Biochemist: The target is Avd, a diversity-generating retroelement protein from Betaproteobacteria: MNRPQGRGATALEKHYAFLLWLLPTLEQFPRGQKFLLGDRMQTAALLTMEALVEATYSRRPDAILNRANLDLEKLRVLCRLAHDLRHLDHRRYEFAARALDETGRLVGGWRKALQARTGDADGPE

The starting nanobody, numbered sequentially along its chain, is: QVQLQESGGGLVQAGGSLRLSCAASGSISSFNLLTWYRQAPGKQREWVATMIGDEDIFYASSVEGRFTLSRDNAKNTVYLQMNSLKPEDTAVYYCNLHQKFRLYWGQGTQVTVSS

This is the structural model for those sequences.
Amino acid sequence: MNRPQGRGATALEKHYAFLLWLLPTLEQFPRGQKFLLGDRMQTAALLTMEALVEATYSRRPDAILNRANLDLEKLRVLCRLAHDLRHLDHRRYEFAARALDETGRLVGGWRKALQARTGDADGPE
Amino acid sequence: QVQLQESGGGLVQAGGSLRLSCAASGSISSFNLLTWYRQAPGKQREWVATMIGDEDIFYASSVEGRFTLSRDNAKNTVYLQMNSLKPEDTAVYYCNLHQKFRLYWGQGTQVTVSS
């Protein structure tokens, strides 16, 4: 069983760390929003993590990584909504935005690394 | 492979200050999360503050403005400066380190704030 190397391993680790920050942060939401907006944010974040893990063990990880990118985008929009509703302050929103952008870049690099390995095998010269 | 040791707890009057230390030994990653939790008798463990890497620091609303995290990378030590202490801050304080999908816990240090 192959664990991801480089960008994939880093993507998993960074997103796991983000969850460790996100879950206590969501507990600070007002009770009504905790079970509505907070639940949706938690779901998108966990689905992203599950997709990153699944991609590690898949023979066809590209489709799974596309789903992870979609869940990351949903999470970005939900974080903006939480900020606009005053449930995330500016510092927390800026951190979340940076963290999600970094995870997205790592997922993109993961996909490119997989494609480059295939291209190298096919191409003379 | 990572060991954490808290120190700096004790008994202090309300309004006083304490500085807790969390010293880490072993192989420490350049990217990690260090979190302080506290647990008062009969209560659930409560998140206090988190440092992510070297730059991003967040506090629970109950301690923001009174507690400050800082790090000495040469000593692999994170400090929690606790000012304007209240009896409600009485608890065992634990540090927790996350790196490379592993969580490490210290043994805790007692902080007692008397009226």

Structural biologist: All structures and binding effects here are computed predictions, not laboratory measurements.

Biochemist: The first candidate carries F31I and D56E. The binder's Phe31, in CDR1, rests against target Lys14 and Ala17; its Asp56, in CDR2, touches target Phe95 and forms a salt bridge with Arg98. Which binds more tightly, candidate or parent?

Structural biologist: The parent is predicted to, so it stays. The candidate has no reliable placement. Losing the aromatic ring or lengthening the acid could be responsible.

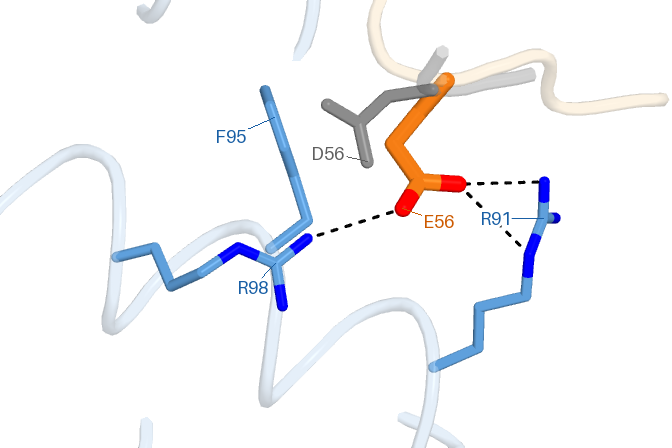
D56E near target Arg91, Phe95 and Arg98, with the old side chain gray, the new one orange and target residues blue. Here and below, any dashes link polar atoms that lie close in one sampled model; the description keeps to bonds found in a majority of the models.

Biochemist: Take F58Y with F101N. Phe58 in CDR2 sits among target Trp21, Arg91, Arg92 and Phe95; Phe101 in CDR3 covers target Leu12, Glu13 and Tyr16. Does this candidate hold on more tightly?

Structural biologist: Seemingly not; its predicted grip loosens sharply, and its contacts are uncertain. Both edits bring polar groups into hydrophobic packing, where shedding water may be costly.

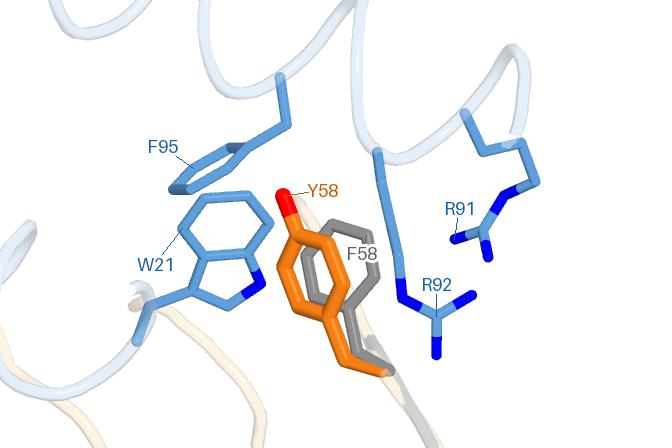
F58Y, overlaid on the parent's pose, among target Trp21, Arg91, Arg92 and Phe95.

Biochemist: D56S removes the acid paired with target Arg98, while F101Y adds a hydroxyl to the ring beside target Leu12 and Tyr16. Is this worth pursuing for binding?

Structural biologist: No, it is predicted to bind far worse. Without a dependable pose, I can only suspect the missing charge or a poorly accommodated hydroxyl.

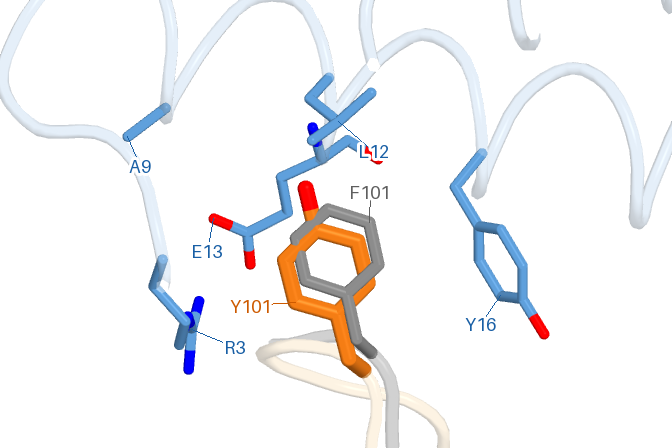
F101Y beside target Leu12, Glu13 and Tyr16.

Biochemist: Leu33 in CDR1 touches target Ala17. What happens to binding with L33F, plus D56E at the salt bridge to target Arg98?

Structural biologist: Predicted binding deteriorates greatly. No convincing complex emerges; perhaps the larger ring crowds the target helix, though that edit isn't tested alone.

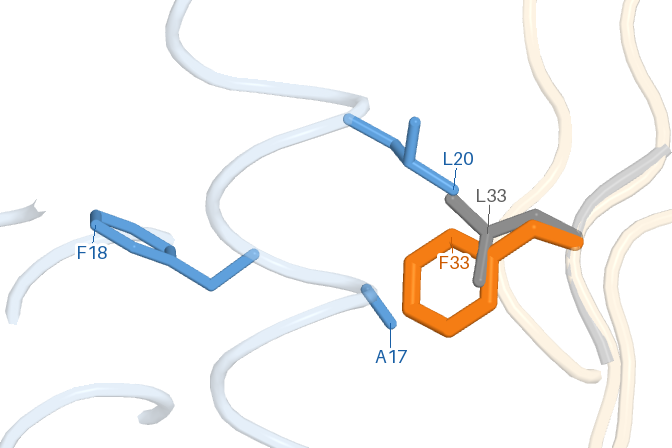
L33F, overlaid on the parent's pose, near target Ala17, Phe18 and Leu20.

Biochemist: In CDR2, Ile57 makes a backbone hydrogen bond with target Arg91; in CDR3, His98 lies against target Tyr16 and Leu20. Claim: a candidate with I57L and H98Q binds about as well as the parent. True or false?

Structural biologist: True in the predictions, and the parent stays. Leu57 and Gln98 preserve those contacts, although the binder's Phe31 leaves target Ala17. A backbone bond can survive a side-chain swap, and glutamine plausibly substitutes for similarly polar histidine.

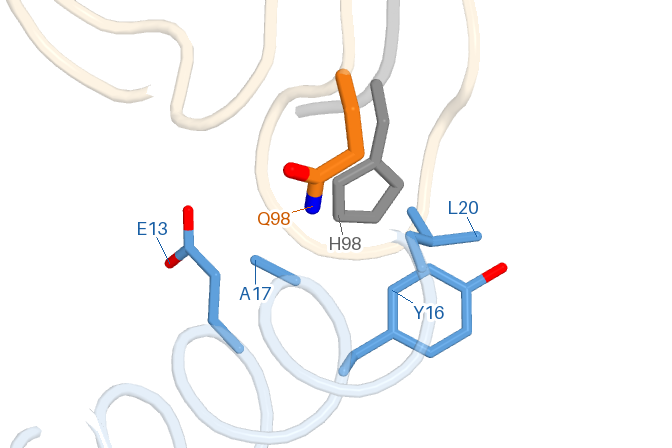
H98Q beside target Tyr16, Ala17 and Leu20.

Biochemist: Consider K100H and F101W in CDR3. Lys100 makes a backbone hydrogen bond with target Glu13, and Phe101 meets target Leu12, Glu13 and Tyr16. Compared side by side, does candidate or parent bind more tightly?

Structural biologist: The parent, by prediction. The new contacts can't be trusted, but tryptophan may be too bulky, or lysine's charge may be missed near the target's glutamate.

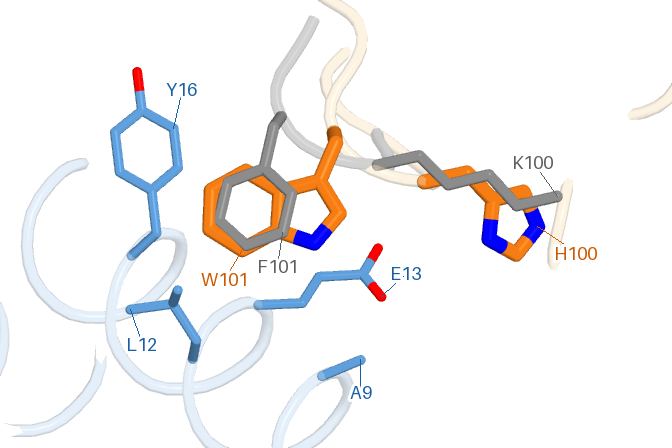
F101W and K100H near target Leu12, Glu13 and Tyr16.

Biochemist: N32D changes a CDR1 asparagine with no lasting target contact, and D56E lengthens the acid beside target Phe95 and Arg98. Does this pair grip more tightly?

Structural biologist: Seemingly yes; predicted binding improves, and this becomes the parent. Asp32 grazes target Ala17, Glu56 pairs with target Arg91 instead, and the binder's Phe31 loses its target contacts. Since D56E also appears in losing candidates, the gain may come from Asp32 or the combination; the contacts don't settle it.

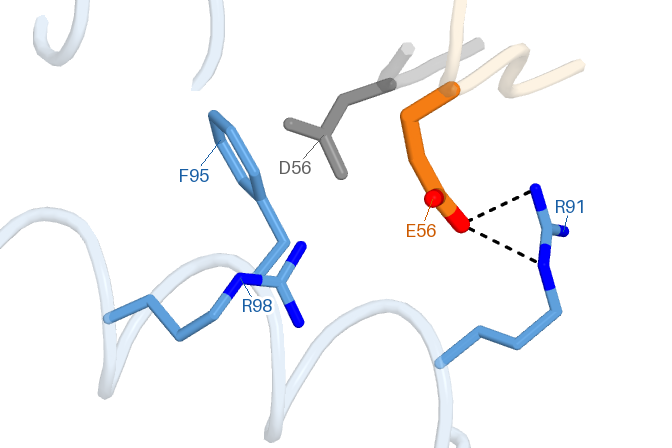
D56E beside target Arg91, Phe95 and Arg98.

Biochemist: In this parent, Leu33 touches target Ala17 and Leu20, and Ile57 has its backbone bond with target Arg91. Is L33V with I57P worth pursuing?

Structural biologist: Yes, it is predicted to bind better, and both edits carry forward. Val33 and Pro57 keep those contacts. Elsewhere, the binder's Phe31, Ile52 and Glu55 reach target Lys14, Ala17 and Phe95 respectively, while Glu56 loses its salt bridge and His98 leaves target Ala17. Smaller valine may allow closer seating, and proline may stiffen CDR2 in a useful shape.

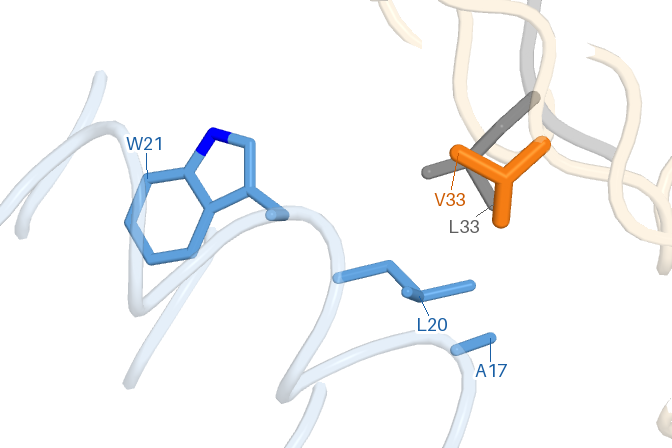
L33V near target Ala17, Leu20 and Trp21.

Biochemist: What happens with H98F and R102Q in CDR3? His98 leans on target Tyr16 and Leu20, whereas Arg102 makes no consistent contact.

Structural biologist: Predicted binding improves, giving a new parent. Phe98 spans target Glu13, Tyr16, Ala17 and Leu20. Lys100 regains its backbone bond with target Glu13, and Phe101 reaches target Pro4. Gln102 stays disengaged, so better hydrophobic coverage of the helix is a plausible reason, though removing arginine's charge could contribute.

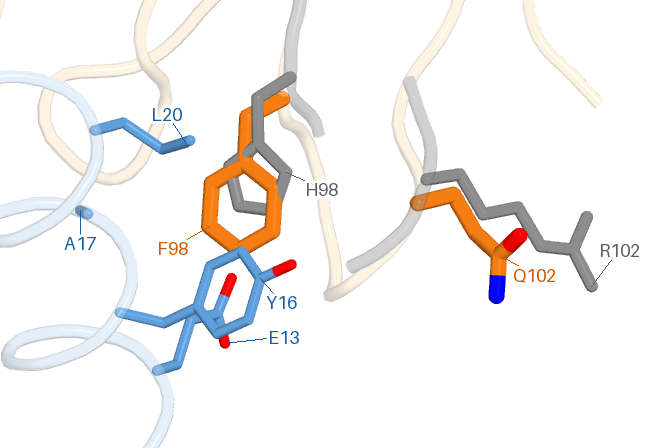
H98F and R102Q with target Glu13, Tyr16, Ala17 and Leu20.

Biochemist: F58L replaces the ring beside target Trp21 and Phe95, and F98H restores histidine over target Tyr16 and Leu20. Claim: candidate and parent bind about equally. True or false?

Structural biologist: False; the candidate is predicted to bind far worse, with no clear docking arrangement. Leucine lacks a flat aromatic face and histidine is more polar, so both patches may suffer.

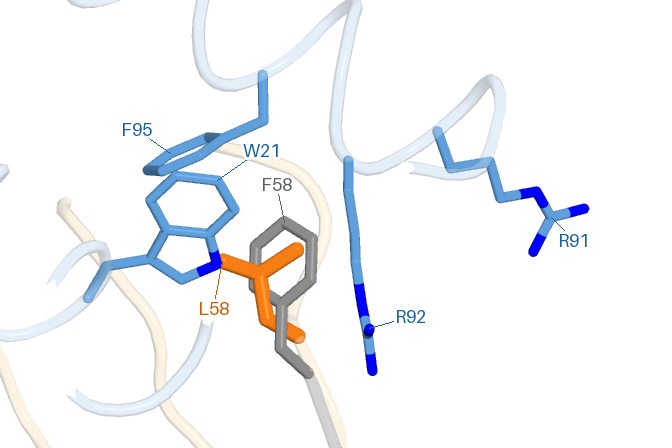
F58L among target Trp21, Arg91, Arg92 and Phe95.

Biochemist: Pro57 has the backbone bond with target Arg91; Lys100 has one with target Glu13 and also touches target Arg3. Which binds more tightly, the parent or a candidate with P57I and K100S?

Structural biologist: The parent, by a wide predicted margin. Both bonds survive, but Ser100 misses target Arg3. The binder's Glu56 takes over target Phe95 and Arg98 from Glu55 and loses its own backbone bond with target Arg91, while binder Glu64 pairs with target Arg92. Lost loop rigidity or lysine's lost reach may outweigh the new pairings.

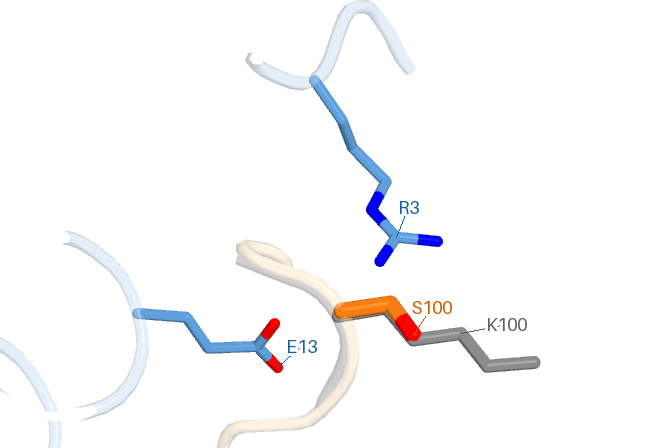
K100S near target Arg3 and Glu13.

Biochemist: In CDR2, Phe58 nestles by target Trp21 and Phe95, and Tyr59 makes a backbone hydrogen bond with target Arg92. Do F58W and Y59R tighten the hold?

Structural biologist: Seemingly not; the modelled grip loosens greatly. Trp58 keeps the same neighbours, but Arg59 only brushes target Arg92, Ile52 leaves target Trp21, and Pro57 loses its bond with target Arg91. The larger ring may wedge the loop away, or the target's arginines may repel the added one.

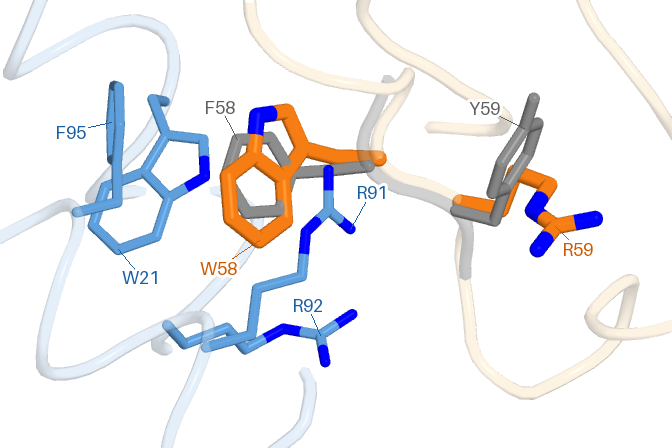
F58W and Y59R beside target Trp21, Arg91, Arg92 and Phe95.

Biochemist: Phe98 and Phe101 together cover target Pro4 and the helix face from Leu12 to Leu20. Is F98L with F101L worth pursuing?

Structural biologist: No, predicted binding is far worse. Leu98 loses target Glu13, Leu101 loses target Pro4, and binder Glu55 leaves target Phe95, although binder Glu64 gains a salt bridge with target Arg92. Hydrophobicity alone seems insufficient; the breadth of one or both rings probably matters.

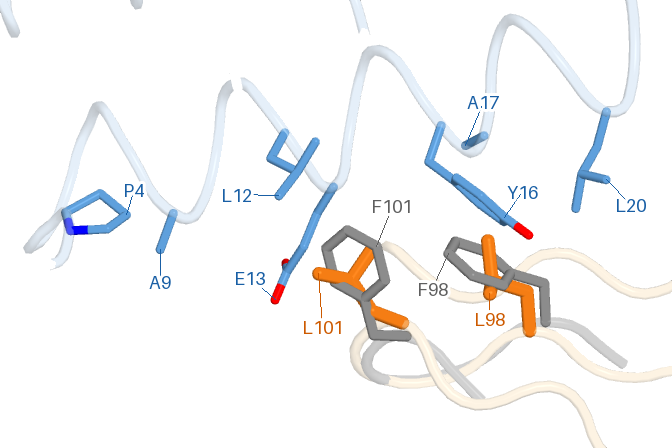
F101L and F98L with target Pro4, Leu12, Glu13, Tyr16 and Leu20.

Biochemist: Ile52 in CDR2 touches target Trp21 and Phe95, and Phe98 lies across target Tyr16 and Leu20. What happens with I52V and F98Q?

Structural biologist: Binding is expected to deteriorate steeply, and the pose is unresolved. Glutamine looks comparable to histidine in the earlier candidate, but probably cannot match phenylalanine's packing. Shorter valine may also leave a gap.

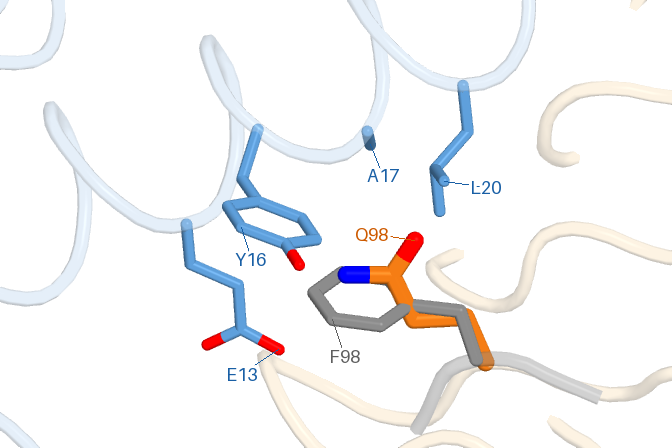
F98Q, overlaid on the parent's pose, near target Glu13, Tyr16, Ala17 and Leu20.

Biochemist: I52V and F58S shrink side chains that both meet target Trp21 and Phe95. Claim: this candidate binds about as well as the parent. True or false?

Structural biologist: False; computed binding is far weaker. No trustworthy pose shows why, but trimming both probably strips hydrophobic cover from the target's aromatic patch.

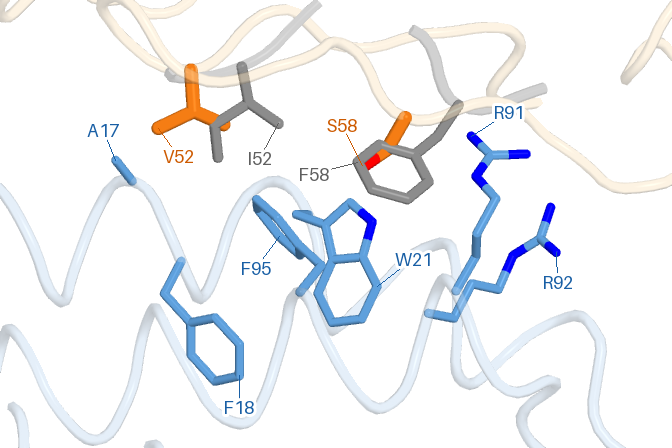
F58S and I52V near target Trp21, Arg91, Arg92 and Phe95.

Biochemist: Y59S changes the residue with a backbone bond to target Arg92, and F98L removes the ring over target Tyr16 and Leu20. Which binds more tightly, candidate or parent?

Structural biologist: The parent is predicted to, by far. The candidate's placement is uncertain. Leucine may cover the helix less well, and tyrosine may help position its backbone in a way serine cannot.

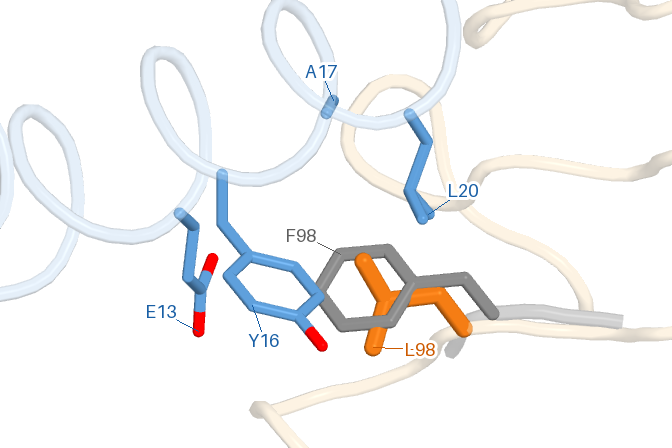
F98L beside target Glu13, Tyr16, Ala17 and Leu20.

Biochemist: Which design comes out best overall?

Structural biologist: The parent carrying N32D, L33V, D56E, I57P, H98F and R102Q. Its interface is confidently modelled, and it is predicted to bind far better than the start: QVQLQESGGGLVQAGGSLRLSCAASGSISSFDVLTWYRQAPGKQREWVATMIGDEEPFYASSVEGRFTLSRDNAKNTVYLQMNSLKPEDTAVYYCNLFQKFQLYWGQGTQVTVSS

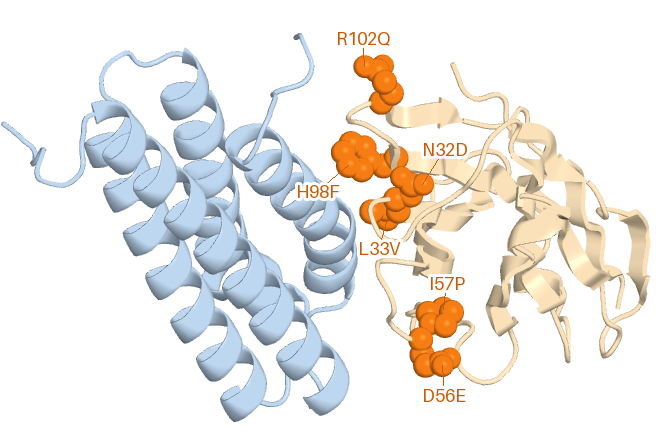
The final complex, with the target pale blue, the binder pale orange and side chains that differ from the start as orange spheres.

Biochemist: What does this target want from a binder?

Structural biologist: The predictions favor phenylalanines against its helices: binder Phe98 and Phe101 along target Leu12 to Leu20, and binder Phe58, alongside hydrophobic Ile52, against target Trp21 and Phe95. Framework Trp47 adds packing against target Pro24 and Gln28, though no edit tests it.

Around that core, they favor compact Val33, rigid Pro57 and Tyr59 with their backbone bonds to target Arg91 and Arg92, long Lys100 reaching target Arg3, and CDR2 acids near the target's arginines, as with Glu55 against target Arg98.

They disfavor shrinking those phenylalanines, enlarging them or making them polar, and adding bulk at binder position 33 or positive charge at 59. Because the edits come in pairs, each single-position preference remains an inference.